Interviewer: The target is RsmD, a bacterial 16S rRNA methyltransferase: MRVITGTARGRKLVTPEGLDTRPTTDMVKESIFSIIQFEIMGARVLDLFAGSGQLGIEALSRGAQSADFVDSDRRAITAVRQNLDSTGFADRARVYPMEAQTYLSGAAGRYDIAFLDPPYHHGLAAQALPEVAKRMESSGVIVCETQRDEELPEEVGGFRLYRTYRYGKIMLHVYRGREEEEA

The starting nanobody, numbered sequentially like the target, is: QVQLQESGGGLVQPGSSLRLSCAASGFKSIGSKDHWVRQAPGKGPEWVSSIYSSGGRTNYATSVKGRFSISRDNPSKTLYLQMNSLRPEDSAVYYCARLVDLLIGGELIPVLYRGQGTQVTVSS

Co-folded model of the target and the binder:
């Protein structure tokens, strides 16, 4: 897999050794980054269930300020660190080798963009969403990947399901903050 | 009708300071986040700093942290970038940008507005 655009365009990324995870295709990545294109510059990014870190690294390449990468699997963490080194983004990244819920319970930061790409069939997306929303700037965006038959809430913590996209058996759910009404 | 207009650029020596201003007009709201972005000749745009509308939190690129300071004066609708200890690699056109959520077709759509830029040149 490769960085599609930005300062690290064309750099190859390693995948976690021995993990049989389906990487996000270049077409799906291009779609995600088109959807969030105006939110990337200077963004603080969370890559929850990071895997290879491809989404957080793509955001850094496109001008995000920083990215935090969270994954409980040591092989994923190894791949993330290797990819951060090879792309030159290590000084704008933090890597947390822990479970998502553990990270979120202790997190102090606020994020502009959050990527959730959990292992399917375990309900981890639905469990994580409320805690992720608490760590978001009100103007932020949450991008969540699930299997087709997974249901996610319409609203969570001041965020509303803006749009859903289908790519075969994969669903992409985009949550945006709600505008507060003013008198 | 909305407009962002930068000013305060110029030619200065290394180690000097400059203060850039960005006057915002025609906006119905202060948006969610304002940025300074710079672009050197032959290079892509580089994010420099941001300030959030709520809470006034600020963020900086590592290349400028400790030297540059972003601020905003809401009554005058002006965004500032104080640049200290300028280096030749800071030479660029500096743009301000504003992220605004627009209500289009019942949906909030983020739009980024950018000014025309002001030239900063640091050379001996």
């Amino acid at each position: 897999m490769r960085v599609i655009t930005g300062t690290a365009r064309g750099r190859k990324l390693v995948t976690p050794e021995g993990l049989d995870t389906r990487p996000t295709t270049d077409m799906v990545k291009e779609s995600i980054f088109s959807i969030i294109q105006f939110e990337i510059m200077g963004a603080r990014v969370l890559d929850l269930f990071a895997g290879s870190g491809q989404l957080g690294i793509e955001a850094l390449s496109r001008g995000a300020q920083s990215a935090d990468f969270v994954d409980s699997d040591r092989r994923a963490i190894t791949a993330v660190r290797q990819n951060l080194d090879s792309t030159g983004f290590a000084d704008r990244a933090r890597v947390y080798p822990m479970e998502a819920q553990t990270y979120l319970s202790g997190a102090a930061g606020r994020y502009d963009i959050a990527f959730l790409d959990p292992p399917y069939h375990h309900g981890l997306a639905a469990q994580a969403l409320p805690e992720v929303a608490k760590r978001m700037e009100s103007s932020g965006v949450i991008v969540c990947e699930t299997q087709r038959d997974e249901e996610l809430p319409e609203e969570v913590g001041g965020f509303r399901l803006y749009r859903t996209y289908r790519y075969g058996k994969i669903m992409l759910h985009v949550y945006r903050g709600r505008e507060e009404e003013e008198a | 009708q909305v407009q962002l207009q930068e000013s305060g650029g110029g030619l200065v020596q290394p180690g000097s300071s400059l203060r850039l201003s960005c006057a915002a007009s025609g906006f119905k709201s202060i948006g969610s986040k304002d940025h300074w972005v710079r672009q050197a000749p032959g290079k892509g745009p580089e994010w420099v700093s941001s300030i959030y509308s709520s809470g006034g939190r600020t963020n900086y690129a590592t290349s400028v942290k400790g030297r540059f300071s972003i601020s905003r004066d809401n009554p005058s609708k002006t965004l500032y970038l104080q640049m200290n200890s300028l280096r030749p690699e800071d030479s660029a056109v500096y743009y301000c940008a504003r992220l605004v959520d627009l209500l289009i077709g019942g949906e909030l759509i983020p739009v980024l507005y950018r000014g025309q830029g002001t030239q900063v040149t640091v050379s001996s």

Where does it sit?

Designer: It covers RsmD's helical Phe38 and Glu39, loop residues including Met41, Asp112 and Glu137, and nearby strands. Its framework meets Met41, CDR1 and CDR2 reach Asp112, and CDR3 rests on Phe38. All structures and binding effects here are computed, not measured, and may be mistaken.

Interviewer: What does Lys33→Arg do in CDR1?

Designer: Lys33 forms a salt bridge with target Asp112. The candidate is predicted to bind more tightly and becomes the best design so far. Arginine keeps the bridge and adds hydrogen bonds to target Ser139 and its backbone, probably because its broad guanidinium group can serve several partners.

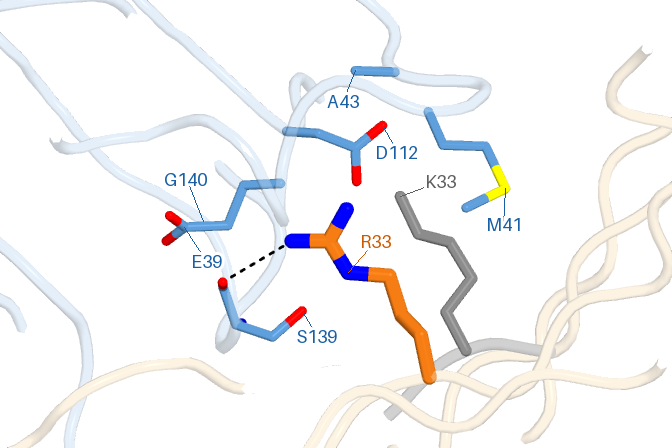
Lys33→Arg near Asp112 and Ser139, with the old side chain gray, the new one orange and target residues blue. In every panel, a dashed line is a polar contact in that particular model; the discussion ignores those that don't recur across predictions.

Interviewer: And Arg57→Thr + Glu107→Asp?

Designer: In CDR2, Arg57 pairs with target Glu137 and lies against the like-charged Arg110; in CDR3, Glu107 pairs with target Arg163. Predicted affinity falls sharply. No reliable binding arrangement emerges. Shorter side chains may miss their partners, but neither mutation can be blamed separately.

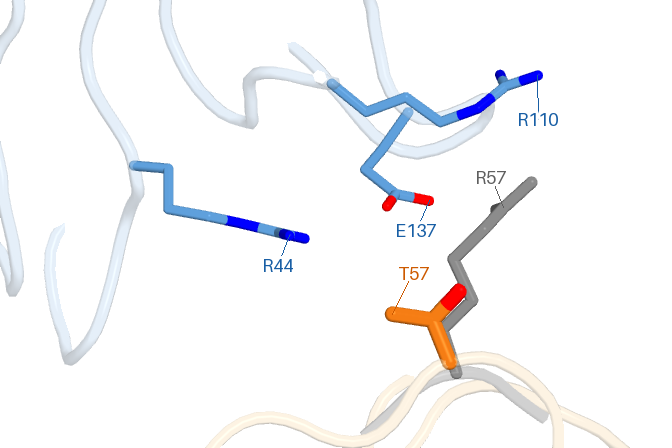
Arg57→Thr overlaid on the earlier pose, near target Arg44, Arg110 and Glu137.

Interviewer: What about Tyr52→Asn?

Designer: This CDR2 tyrosine hydrogen-bonds to target Arg44 and Asp112 and rests against Asp112 and Glu137. The mutation is predicted to destabilize the complex greatly, leaving the nanobody's placement uncertain. Asparagine is polar but probably lacks the ring's reach and packing surface.

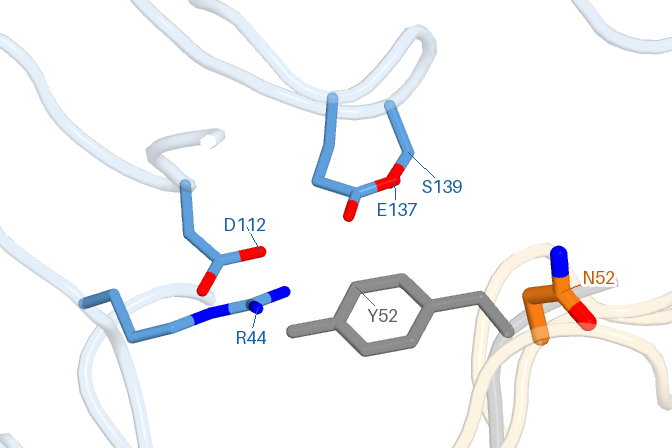
Tyr52→Asn overlaid on the earlier pose, near target Arg44, Asp112 and Glu137.

Interviewer: How does Ile30→Arg fare?

Designer: Ile30, in CDR1, has no lasting target contact. This candidate is predicted to bind more weakly. Arginine finds no steady partner either, although binder Arg33 gains a hydrogen bond to the backbone of target Glu39. The contacts don't explain the decline.

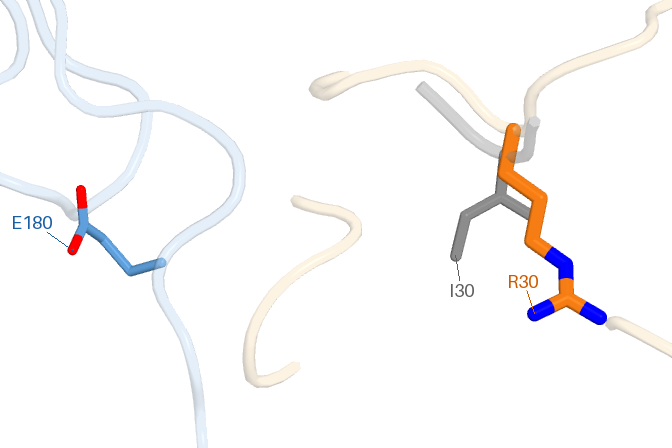
Ile30→Arg, shown with target Glu180.

Interviewer: And Ile30→Lys?

Designer: Replacing the same unengaged isoleucine has a negative predicted effect. Lysine only grazes target Glu180, while binder Arg57 leaves target Arg110 and binder Tyr60 loses its backbone hydrogen bond to target Gln65. Perhaps isoleucine supports the loop's shape better than either charged residue.

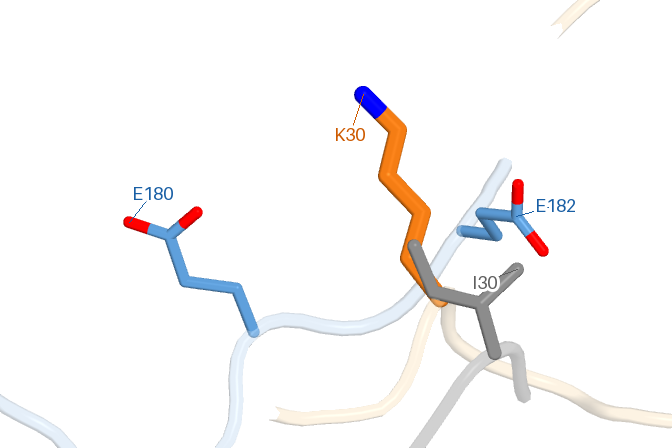
Ile30→Lys, shown with target Glu180 and Glu182.

Interviewer: What happens with Arg33→Gly?

Designer: Arg33 holds target Asp112 and Ser139. Predicted affinity falls steeply, and no dependable pose remains. Glycine removes the side chain making those links and may also loosen CDR1.

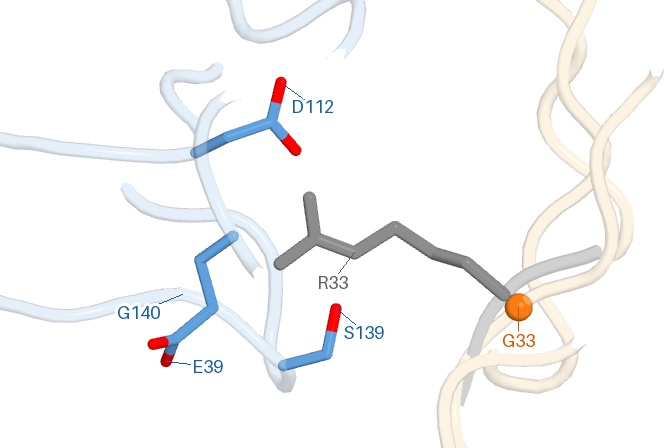
Arg33→Gly overlaid on the earlier pose, near target Asp112 and Ser139.

Interviewer: What about Gly55→Ser + Arg57→Ser in CDR2?

Designer: Gly55 has no steady partner, while Arg57 sits between attraction to target Glu137 and repulsion from target Arg110. The pair is predicted to stabilize the complex, so both join Arg33 in the best design so far. Each serine brushes Glu137, and binder Leu108 loses a backbone hydrogen bond to target Tyr162. Relieving the repulsion may outweigh losing the salt bridge, though neither mutation can take sole credit.

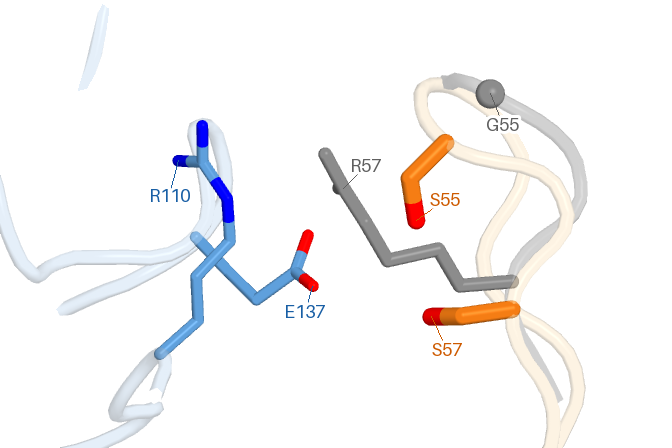
Gly55→Ser + Arg57→Ser, shown with target Arg110 and Glu137.

Interviewer: On that design, what does Arg33→Ser do?

Designer: Arg33 both presses against and pairs with target Asp112, and still bonds to Ser139. The candidate is predicted to bind far more weakly. Its placement is unresolved; serine is presumably too short, and has no charge to offer the aspartate.

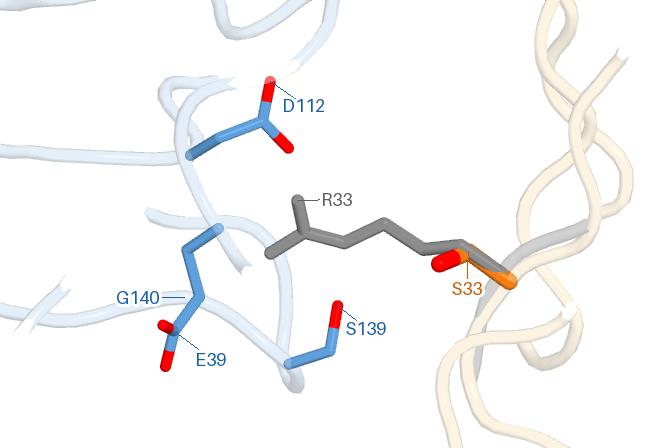
Arg33→Ser overlaid on the earlier pose, near target Asp112 and Ser139.

Interviewer: And Tyr52→His?

Designer: Tyr52 lies against target Arg44, Asp112 and Glu137, hydrogen-bonding to the first two. Predicted affinity falls. Histidine keeps the Asp112 bond and Glu137 packing but loses Arg44, which binder Ser57 picks up. Binder Arg33 trades target Ser139 for Glu39 and Met41. A smaller ring seems to do only part of tyrosine's job.

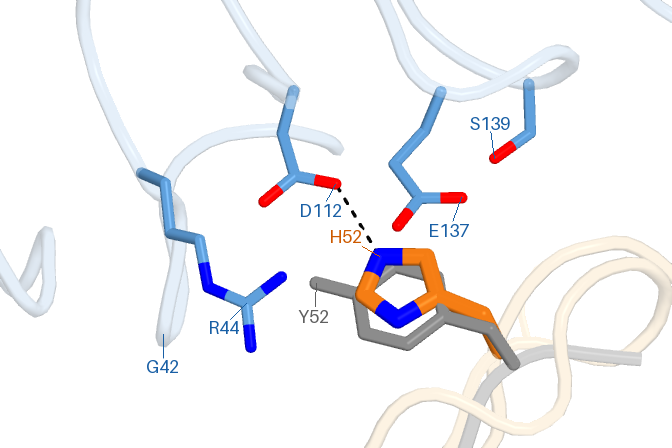
Tyr52→His, shown with target Arg44, Asp112 and Glu137.

Interviewer: How about Lys28→Leu?

Designer: Lys28, in CDR1, touches Ala183 at the target's end. The predicted effect is negative. Leucine makes no lasting contact, and a positive side chain plausibly suits this glutamate-rich tail better.

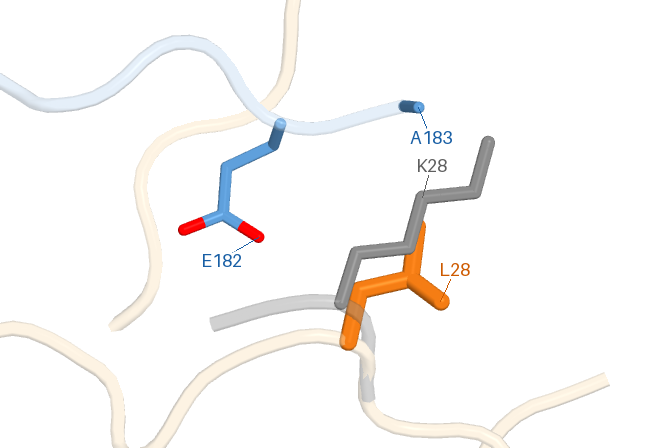
Lys28→Leu, shown with target Glu182 and Ala183.

Interviewer: What does Arg33→Asn give?

Designer: It replaces the arginine engaging target Asp112 and Ser139, and is predicted to destabilize the complex severely. As with glycine and serine, no trustworthy pose appears, suggesting that hydrogen-bonding ability cannot replace length and positive charge.

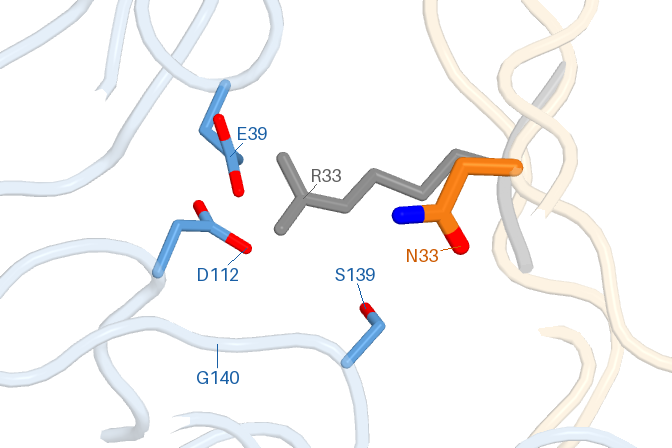
Arg33→Asn overlaid on the earlier pose, near target Asp112 and Ser139.

Interviewer: And Leu103→Val in CDR3?

Designer: Leu103 rests on target Glu182. Predicted affinity is essentially unchanged, and leucine stays. Valine just skims target Glu181, so the leucine's packing probably contributes little.

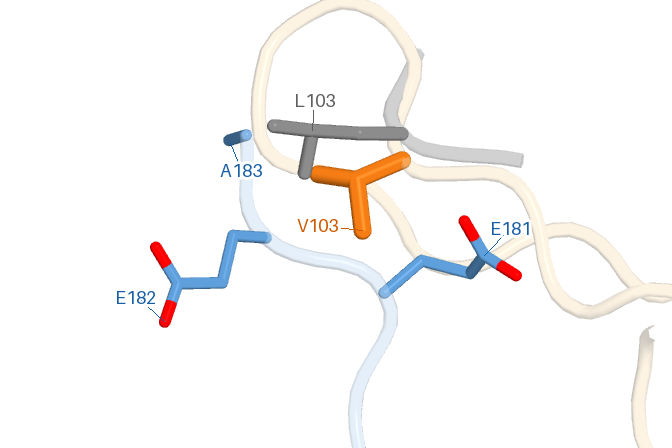
Leu103→Val, shown with target Glu181, Glu182 and Ala183.

Interviewer: What about His35→Tyr?

Designer: His35, in CDR1, sits against target Met41. This candidate is predicted to bind more weakly. Tyrosine keeps that contact and binder Ile109 meets target Tyr162, but binder Arg33 loses its packing on Asp112 and its bonds to Ser139. The gain may be too small to offset that disturbance.

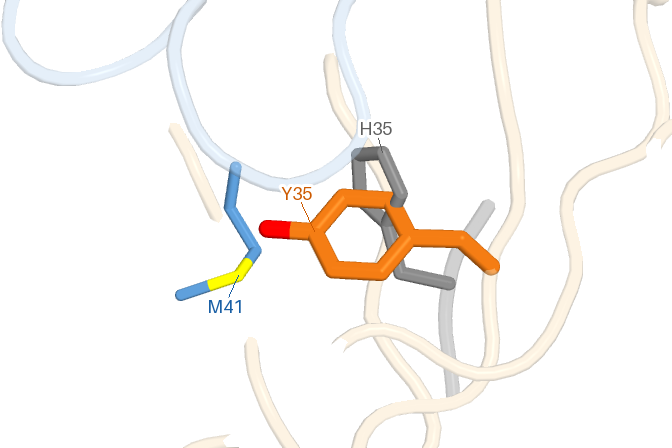
His35→Tyr, shown with target Met41.

Interviewer: How does Ser32→Tyr fare?

Designer: Ser32, also in CDR1, lightly touches target Ser139. Predicted affinity falls. Yet tyrosine packs against target Ser139 and Arg178 and hydrogen-bonds to the latter, while binder Asp101 and Leu108 gain links to target Arg178 and Tyr162. Binder Arg33 loses its packing on Asp112, but the contacts offer no clear explanation.

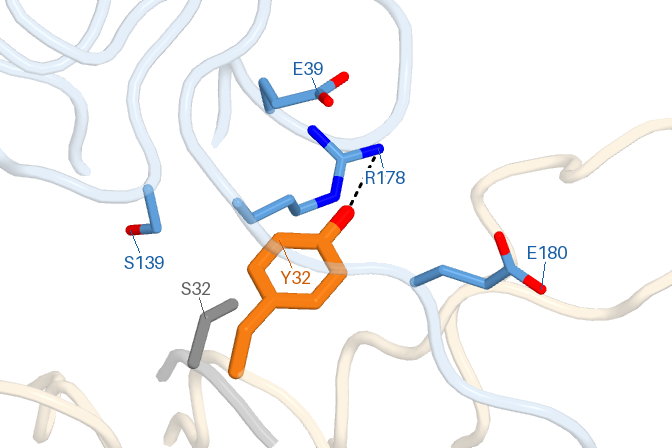
Ser32→Tyr, shown with target Ser139 and Arg178.

Interviewer: And its neighbor, Gly31→Phe?

Designer: Gly31 makes glancing contact with target Glu180. The predicted effect is strongly negative, with no settled placement. The ring may not fit, or CDR1 may need a backbone shape that glycine allows.

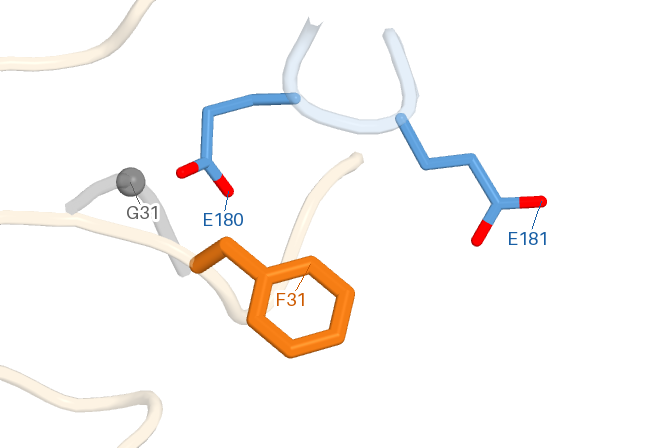
Gly31→Phe overlaid on the earlier pose, near target Glu180 and Glu181.

Interviewer: What happens with His35→Trp?

Designer: The histidine again starts against target Met41. Predicted affinity rises, making this the best design so far. Tryptophan only grazes target Phe38, but the nanobody shifts: its Phe27 and the backbone of Lys28 engage target Glu181, and its Ser32 settles against Ser139. Binder Arg33 gives up its Asp112 packing and Ser139 bonds, as with tyrosine at 35. Here the new fit against the tail may more than compensate.

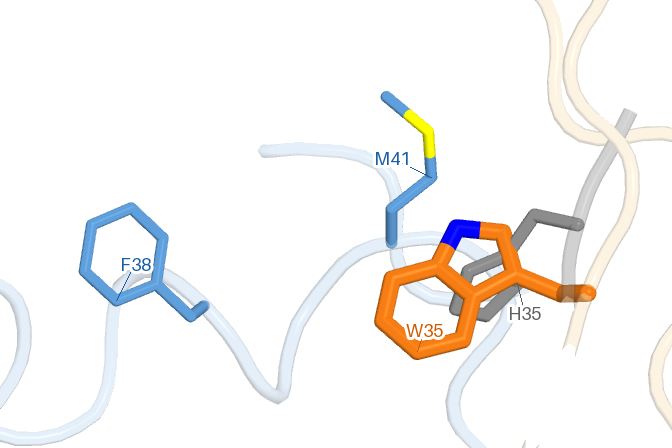
His35→Trp, shown with target Phe38 and Met41.

Interviewer: From there, what does Ser54→Arg do?

Designer: Ser54, in CDR2, hydrogen-bonds to target Glu137 and Ser138, including the latter's backbone. The candidate is predicted to bind much more weakly. Arginine pairs with target Glu180 instead, and the pose moves. Binder Arg33 regains a salt bridge to Asp112, but binder Phe27, Lys28 and Ser29 all release target Glu181. The new bridges apparently cannot repay those losses.

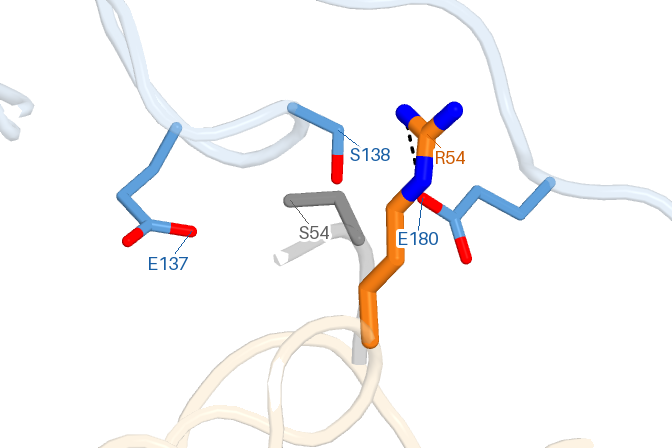
Ser54→Arg, shown with target Glu137, Ser138 and Glu180.

Interviewer: And Ser54→Asn?

Designer: This replaces the same serine, bonded to target Glu137 and Ser138. Predicted affinity falls sharply. Asparagine touches and hydrogen-bonds to Ser138 but loses its backbone and Glu137. Both replacements suggest that a small hydroxyl fits this loop particularly well.

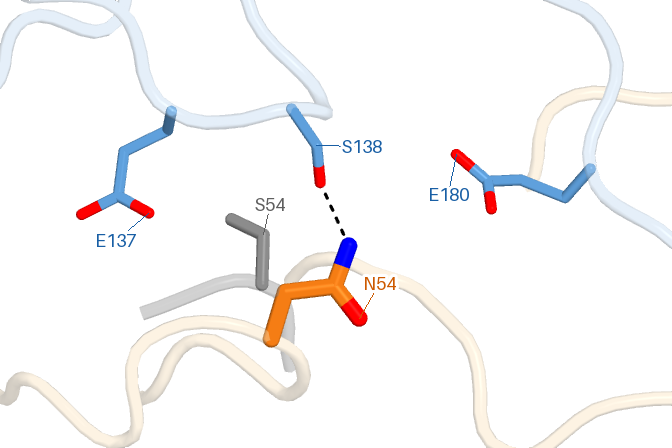
Ser54→Asn, shown with target Glu137, Ser138 and Glu180.

Interviewer: Which candidate is best overall?

Designer: The one carrying Lys33→Arg + His35→Trp + Gly55→Ser + Arg57→Ser, predicted to bind far more tightly than the start: QVQLQESGGGLVQPGSSLRLSCAASGFKSIGSRDWWVRQAPGKGPEWVSSIYSSSGSTNYATSVKGRFSISRDNPSKTLYLQMNSLRPEDSAVYYCARLVDLLIGGELIPVLYRGQGTQVTVSS

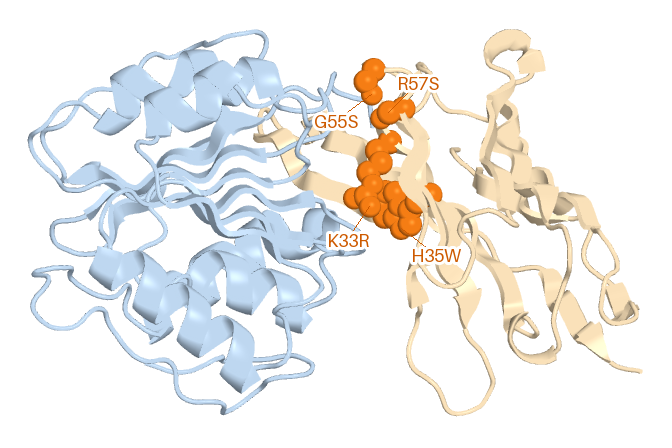
The final complex, with the target pale blue, the binder pale orange and side chains differing from the start as orange spheres.

Interviewer: What does this target want from a binder?

Designer: The predictions favor a long, positive arginine at binder position 33, which ends up bonding to the backbone of target Glu39 and Met41. In CDR2 they favor tyrosine at 52 to span target Arg44, Asp112 and Glu137, serine at 54 for Glu137 and Ser138, and serines together at 55 and 57, where target Arg110 lies close by. Tryptophan at 35 seems to help through the overall pose.

Around these, binder Val37, Pro45 and Trp47 give target Met41 a hydrophobic surface, and binder Leu99 and Leu112 cover Phe38. The binder's acidic Asp101 and Glu107 pair with target Arg178 and Arg163, while CDR1 and CDR3 hold target Glu181, partly through backbone bonds.

The predictions argue against shortening binder residues 33 or 52, enlarging 31, 32 or 54, or placing leucine at 28, a positive charge at 30 or tyrosine at 35. They favor keeping well-fitted polar contacts over simply adding new ones.